The starting design is a 120-residue nanobody that sits against a largely helical, acidic face of its target, the C-terminal domain-containing protein of the flagellar motor switch FliG family from Escherichia coli.

Target sequence: MILDQMRERDEEVLGQIQDEMYDFFILSRQNEEVRRRLLDEVPMEDWAVALKGTEALLRRSIYAVMPKRQAQQLEAITARLGPVPVSRIEQIRREIMGIARELEEAGEIQLQLFAERTAE

Starting nanobody: EVQLVESGGGLVQPGGSLRLSCAASGFTISEYIMSWVRQAPGKGLEWIGRIYRSGVTIYNPSLKSLVTISRDNSKNTLYLQMNSLRAEDTATYYCATTRYFNDRWTFDYWGQGTTVTVSS

This is the structural model for those sequences.
């Protein structure tokens, strides 16, 4: 009984740490191969939703790995999208990061989870 | 209307091989992440593996050496090749569309299943 309660609390804390490590916005830190792989696995309609309200840096990093026609498609979808509930945006972002986590666990990609120092 | 129809089940001897099919209609399977799952008599569901939109496959580690998932996009059909079958592989096998939701993989649309019996 007590041991089970302790395990549940440890798992809850571990889950919270993993959610922070695999935040959607870390995609701006990923190399081109990782970003391209995720683009291939997720429909453009979902990317349009996930990128709503994002910082310019993240949006540019996702666009930078697209062929020109794909980028034009995403822009067109985004222009037609209109308002989207925040809960829907967050759901899609978590789906994308869930895919990224499984691909990393399977050895298909390697995620950079922590910011690297840069030289000025 | 969305449908998934599994076929190819039946009686097979221990050590034998079998290929199951999952024919999809009403949607294009290459646009979705697809999974194979099974349920042995009196047991819960066991995930076998999934195939991503790109064709990358990821397997349950305990089954990895025994199964292969493939897809024929021209036939809109998903396959499960099983080798070295044992009595414990006796189960109903299902294909399903898969999404990552609430920090777990969920299964949205299911087929009716096809039954495999491994017996002497």
């Amino acid at each position: 009984m007590i041991l089970d309660q302790m395990r549940e609390r440890d798992e809850e804390v571990l889950g919270q740490i993993q959610d922070e490590m695999y935040d959607f916005f870390i995609l701006s830190r990923q190399n081109e191969e990782v970003r391209r792989r995720l683009l291939d696995e997720v429909p453009m309609e979902d990317w349009a939703v996930a990128l709503k309200g994002t910082e310019a840096l993240l949006r540019r990093s996702i666009y930078a790995v697209m062929p020109k026609r794909q980028a034009q498609q995403l822009e067109a979808i985004t222009a037609r999208l209109g308002p989207v509930p925040v809960s829907r945006i967050e759901q899609i972002r978590r789906e994308i990061m869930g895919i990224a986590r499984e691909l990393e666990e399977a050895g298909e990609i390697q995620l950079q989870l922590f910011a690297e120092r840069t030289a000025e | 209307e969305v449908q998934l129809v599994e076929s190819g089940g039946g009686l097979v001897q221990p050590g034998g091989s079998l290929r199951l099919s999952c024919a999809a209609s009403g949607f294009t399977i290459s646009e979705y992440i697809m999974s194979w799952v099974r349920q042995a008599p009196g047991k819960g569901l066991e995930w076998i593996g999934r195939i991503y939109r790109s064709g990358v496959t990821i397997y349950n580690p305990s089954l990895k050496s025994l199964v292969t998932i493939s897809r024929d996009n021209s036939k809109n059909t998903l396959y499960l090749q099983m080798n070295s079958l044992r009595a414990e592989d006796t189960a109903t096998y299902y294909c399903a569309t898969t999404r990552y939701f609430n920090d777990r993989w969920t299964f949205d649309y299911w087929g009716q299943g096809t039954t495999v019996t491994v017996s002497s």

Every structure and binding effect here is computed, and none is measured. Residues are numbered sequentially along each chain, not by an antibody scheme.

The binder's CDR2 spans two patches of the target, one running from Glu41 to Pro43 and the other from Ile99 to Glu108. CDR3 lies along the target helix that carries Gln91, Glu95, Gly98 and Glu102, while Ile33 of CDR1 rests on target Ile99.

The first trial, p.Tyr100Ser, removes a CDR3 ring that lies against target Glu95 and Gly98. For this mutation, predicted binding is lower than for the starting design, which remains the running best. The variant cannot be placed reliably on the target. A glycine leaves a helix surface open for a ring to cover, and serine is probably too small to do that job.

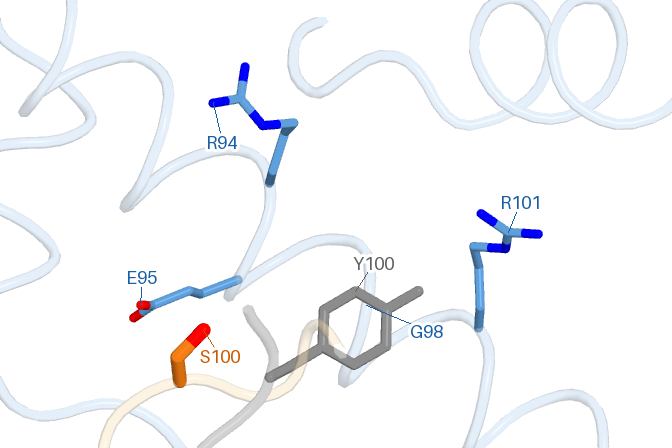
Close-up of p.Tyr100Ser laid onto the earlier pose, with the old side chain gray, the new one orange, and target Arg94, Glu95, Gly98 and Arg101 blue. Only one of the repeated predictions is pictured each time, with dashes for its possible hydrogen bonds; some don't hold up in repeat predictions, and the text doesn't count them.

In CDR2, p.Ile58Lys replaces a side chain that touches target Glu102 and Ala106. The modeled complex suggests that this greatly loosens binding versus the running best. No dependable pose emerges. A positive charge might seem welcome beside a glutamate, but I suspect the branched hydrocarbon matters more here.

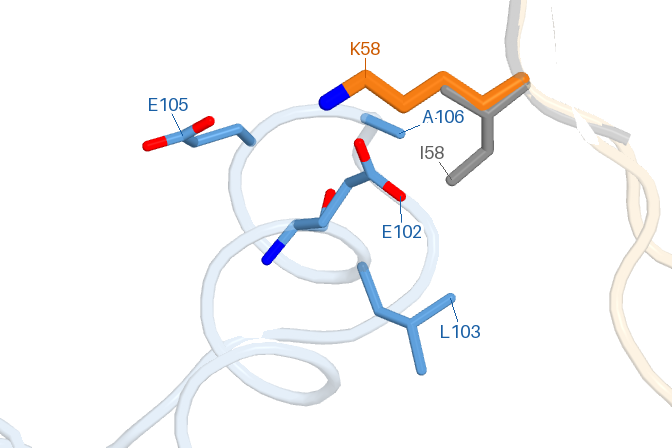
The p.Ile58Lys variant on the earlier pose, beside target Glu102, Leu103, Glu105 and Ala106.

Next, p.Arg53Phe changes a CDR2 residue that lies across target Glu41, Val42 and Pro43 and makes a backbone hydrogen bond to Glu41. For the binder carrying it, predicted association is strongly disfavored relative to the running best. Its placement is uncertain, but a rigid, neutral ring is plausibly a poor substitute for a flexible cation on this acidic stretch.

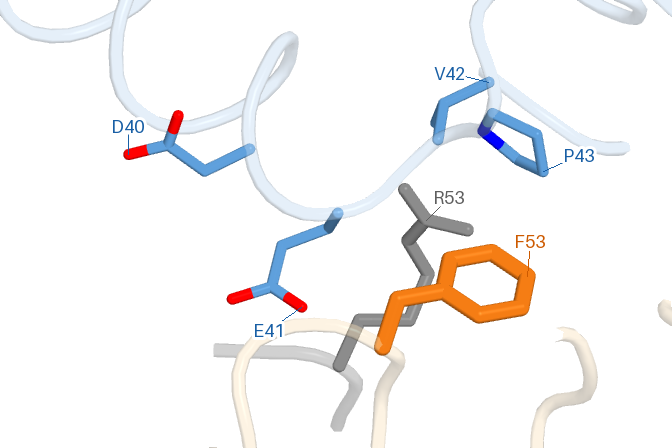
The p.Arg53Phe site with target Asp40, Glu41, Val42 and Pro43.

The mutation p.Ser54Asn alters the neighboring serine, which hydrogen-bonds to target Glu41 through both backbone and hydroxyl. According to the prediction, the variant binds far worse than the running best. It finds no convincing position. Asparagine can donate hydrogen bonds too, but its longer reach probably spoils the close, paired grip on the glutamate.

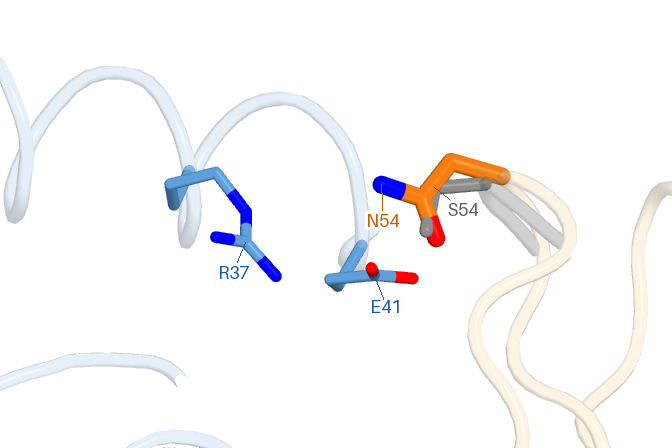
The p.Ser54Asn variant on the earlier pose, near target Arg37 and Glu41.

With p.Ile58Val, the binder side chain resting on target Glu102 and Ala106 loses one methyl group. Predicted binding is much lower than for the running best. There is no trustworthy pose to inspect. Valine may fall short of the helix, though the contacts hardly explain so large a loss.

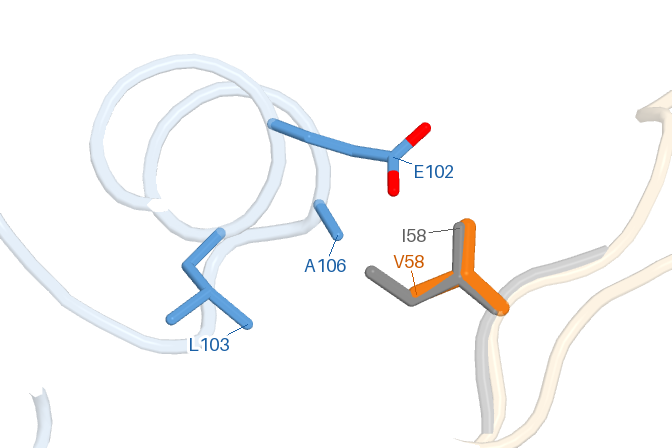
The p.Ile58Val variant on the earlier pose, with target Glu102, Leu103 and Ala106.

The trial of p.Arg53Tyr puts a phenol where the arginine covers target Glu41 to Pro43. Modeling suggests that it loosens binding sharply compared with the running best. The docking is again unresolved, and the hydroxyl apparently cannot make up for the arginine's charge and flexibility.

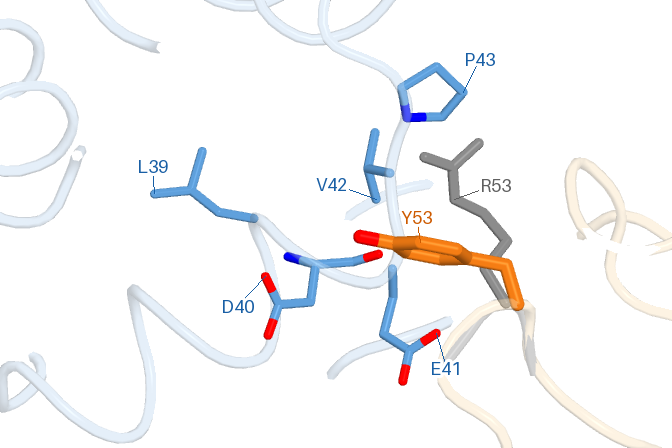
The p.Arg53Tyr variant on the earlier pose, along target Leu39 to Pro43.

Further along CDR2, p.Val56Gln swaps a small hydrophobic residue touching target Glu108 for a longer, polar one. For this binder, computed association is heavily disfavored relative to the running best. No clear binding mode appears. With target Leu103 nearby, the site may be more hydrophobic than the glutamate contact implies.

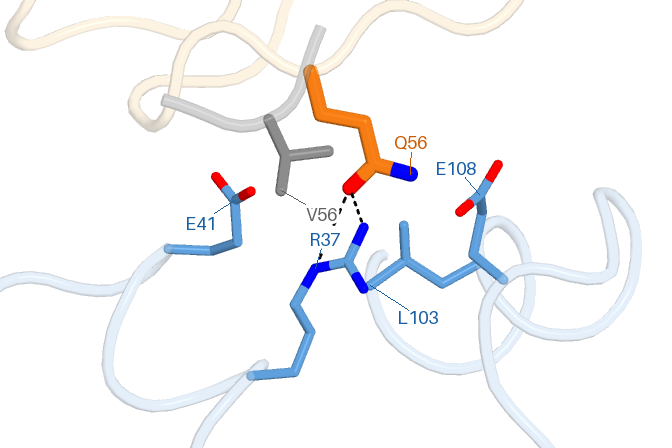
The p.Val56Gln site among target Arg37, Glu41, Leu103 and Glu108.

The mutation p.Arg53Ser cuts back the long side chain lying over target Glu41, Val42 and Pro43. The prediction has this variant binding far worse than the running best, with no settled pose. Since a small residue suffers as the rings do, the likely problem is loss of the arginine itself rather than crowding.

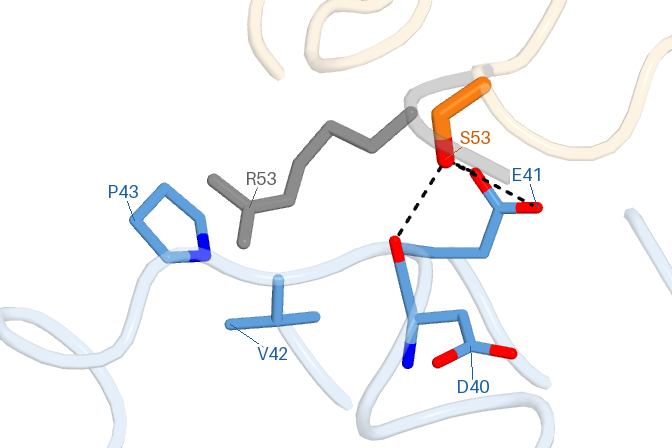
The p.Arg53Ser site facing target Asp40 to Pro43.

In p.Val56Ile, the binder residue against target Glu108 grows by one carbon. Predicted binding is higher, and this variant becomes the running best. Ile56 keeps the Glu108 contact, while the pose shifts and binder Trp110 meets target Met1. Extra nonpolar surface probably suits the site as glutamine's amide does not, although the shift may also contribute.

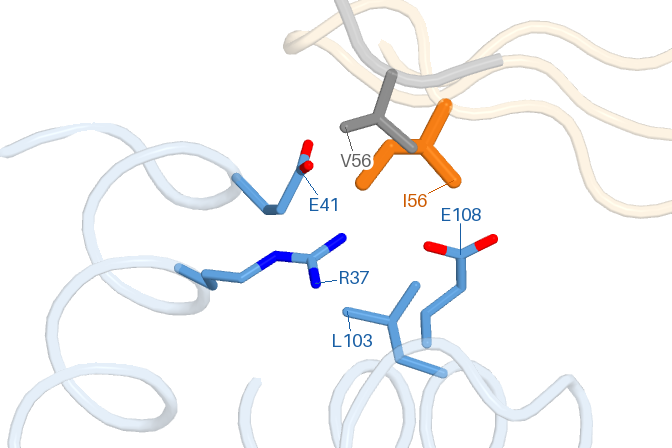
The p.Val56Ile site among target Arg37, Glu41, Leu103 and Glu108.

On that background, p.Ile29Phe enlarges a CDR1 residue that has no persistent contact with the target. The modeled complex suggests that it tightens binding versus the running best, so it is carried forward with Ile56. Phe29 makes no steady contact either, but the pose moves. Binder Arg53 gains a hydrogen bond to the backbone of target Val42, binder Ile58 leaves target Ala106, and binder Trp110 leaves target Met1. I read this as an indirect effect, perhaps through the packing that supports the loops.

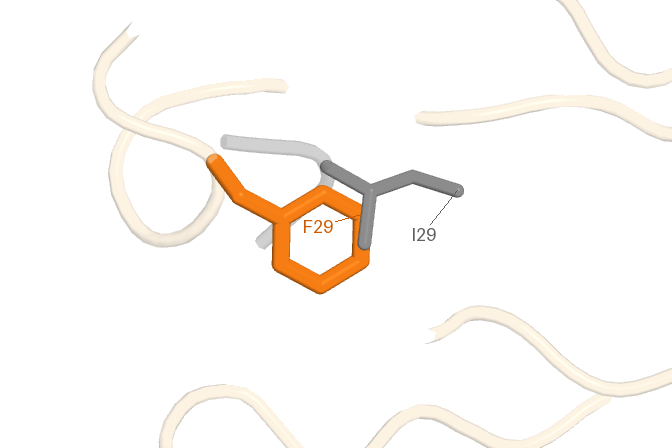
The p.Ile29Phe site, with no target residue close enough to draw.

Then p.Ile58Phe sets a ring where the isoleucine now touches only target Glu102. For the binder carrying it, predicted association is disfavored relative to the running best. Phe58 reaches both Glu102 and Ala106 on the target, binder Glu31 picks up target Pro43, and binder Tyr52 leans on Glu102. However, binder Trp105 loses its hydrogen bond to Glu102, which may cost more than the added packing returns.

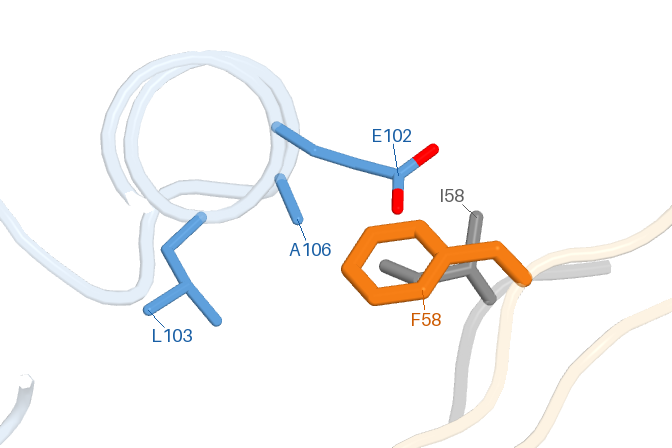
The p.Ile58Phe site beside target Glu102, Leu103 and Ala106.

In CDR3, p.Asp103Lys reverses a negative charge that sits close to another, target Asp19. According to the prediction, this variant binds far worse than the running best. No reliable pose forms, so there is no evidence of a new salt bridge. Target Arg101 is also nearby and might repel a lysine, but the contacts leave the result unexplained.

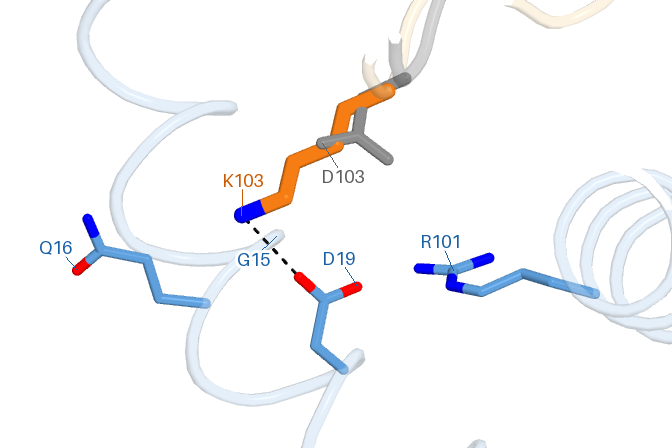
The p.Asp103Lys site with target Gly15, Gln16, Asp19 and Arg101.

The mutation p.Tyr100Glu trades the ring over target Glu95 and Gly98 for a carboxylate. Computed binding is much lower than for the running best, and the complex is poorly defined. Like serine, glutamate gives up the aromatic surface, and it probably adds repulsion from target Glu95.

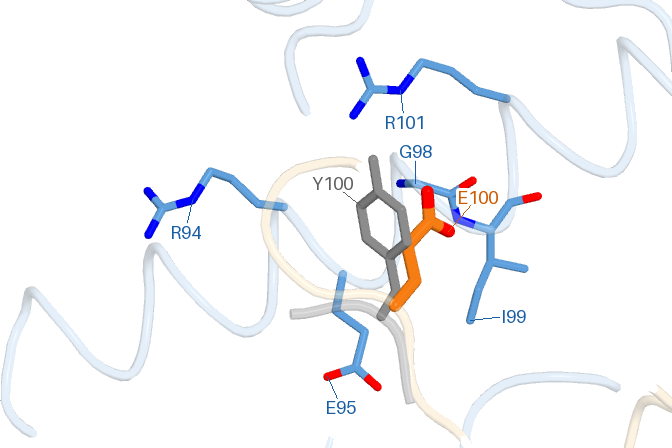
The p.Tyr100Glu variant on the earlier pose, near target Arg94, Glu95, Gly98 and Ile99.

With p.Tyr52Phe, a hydroxyl comes off the CDR2 tyrosine that nestles among target Glu41, Ile99 and Leu103 and hydrogen-bonds to Glu102. The model suggests that this loosens binding versus the running best. Phe52 keeps the packing and touches Glu102 too, but cannot form the hydrogen bond, which is the likeliest source of the loss.

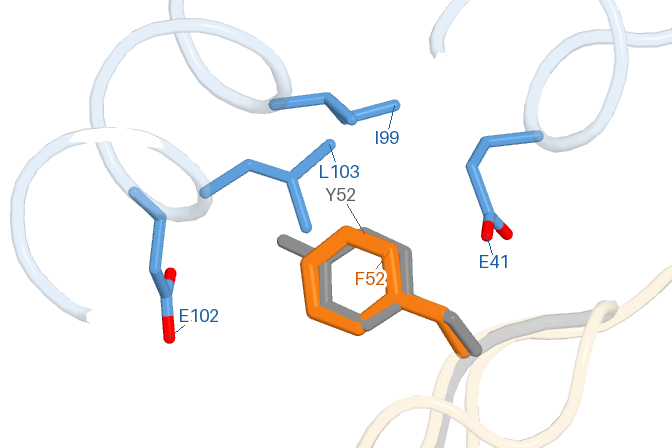
The p.Tyr52Phe site among target Glu41, Ile99, Glu102 and Leu103.

The trial of p.Arg99Tyr replaces the CDR3 arginine that forms a salt bridge with target Glu95. For this binder, predicted association is strongly disfavored relative to the running best. Its position on the target is indeterminate. Tyrosine cannot supply the charge, so I infer that the ion pair helps anchor the loop.

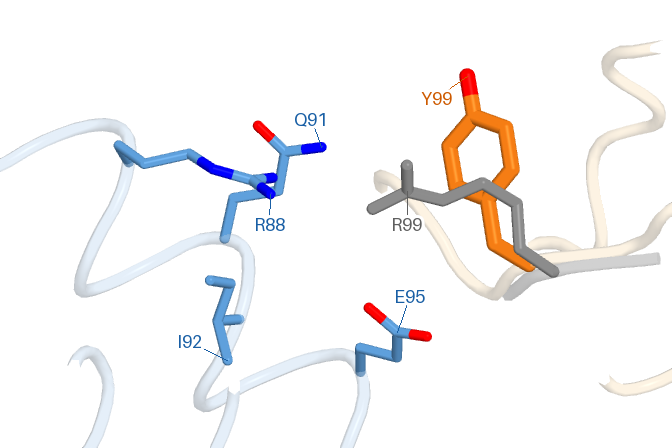
The p.Arg99Tyr site with target Arg88, Gln91, Ile92 and Glu95.

In CDR1, p.Glu31Asp shortens an acidic side chain lying near the like charge of target Glu45. According to the prediction, the variant binds better than the running best, and the mutation is kept. Asp31 remains near Glu45 but now rests against target Pro43. The gain therefore seems to come from a closer fit, rather than from escaping the repulsion.

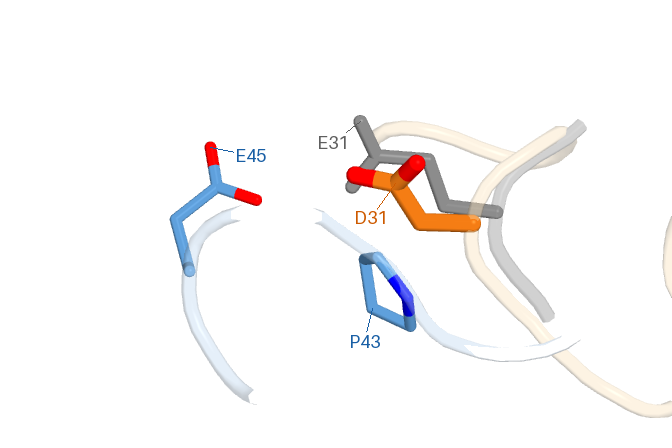
The p.Glu31Asp site beside target Pro43 and Glu45.

The best design overall is p.Ile29Phe/p.Glu31Asp/p.Val56Ile. It is predicted to bind far better than the starting design, and its interface is modeled with confidence.

Final nanobody: EVQLVESGGGLVQPGGSLRLSCAASGFTFSDYIMSWVRQAPGKGLEWIGRIYRSGITIYNPSLKSLVTISRDNSKNTLYLQMNSLRAEDTATYYCATTRYFNDRWTFDYWGQGTTVTVSS

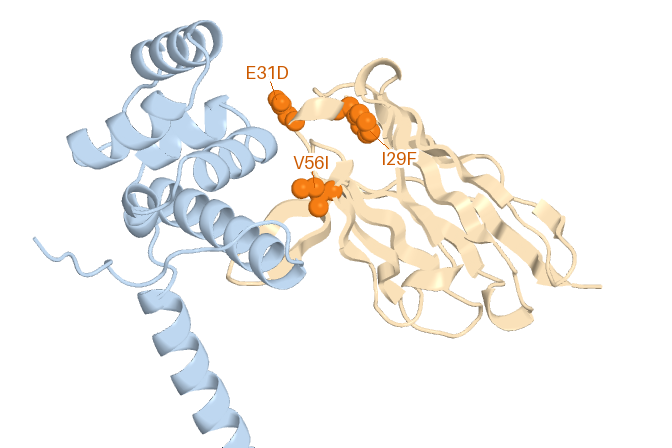
The whole final complex, with the target pale blue, the binder pale orange, and the side chains that differ from the start as orange spheres.

Taken together, the predictions favor a binder that meets this target's carboxylates with well-placed arginines and hydrogen-bond donors. In the final model, binder Arg53 and Ser54 hold target Glu41, and Arg53 also bonds to the backbone of target Asp40 and Val42. Binder Arg50, Tyr52 and Trp105 converge on target Glu102, while binder Arg99 pairs with target Asp46 and Glu95.

Around those anchors, the models prefer closely sized packing from the binder: isoleucine at 56 against target Leu103 and Glu108, isoleucine at 58 against target Glu102, and the tyrosine ring at 100 over target Gly98. In CDR1 they favor the shorter acid at 31 and phenylalanine at 29, behind the interface. They disfavor replacing the arginines at 53 and 99, losing the hydroxyl at 52 or 54, resizing 58, making 56 polar, or putting a small or acidic residue at 100. Positive charge alone is not enough, since lysine at either 58 or 103 is predicted to weaken binding greatly even on this acidic surface.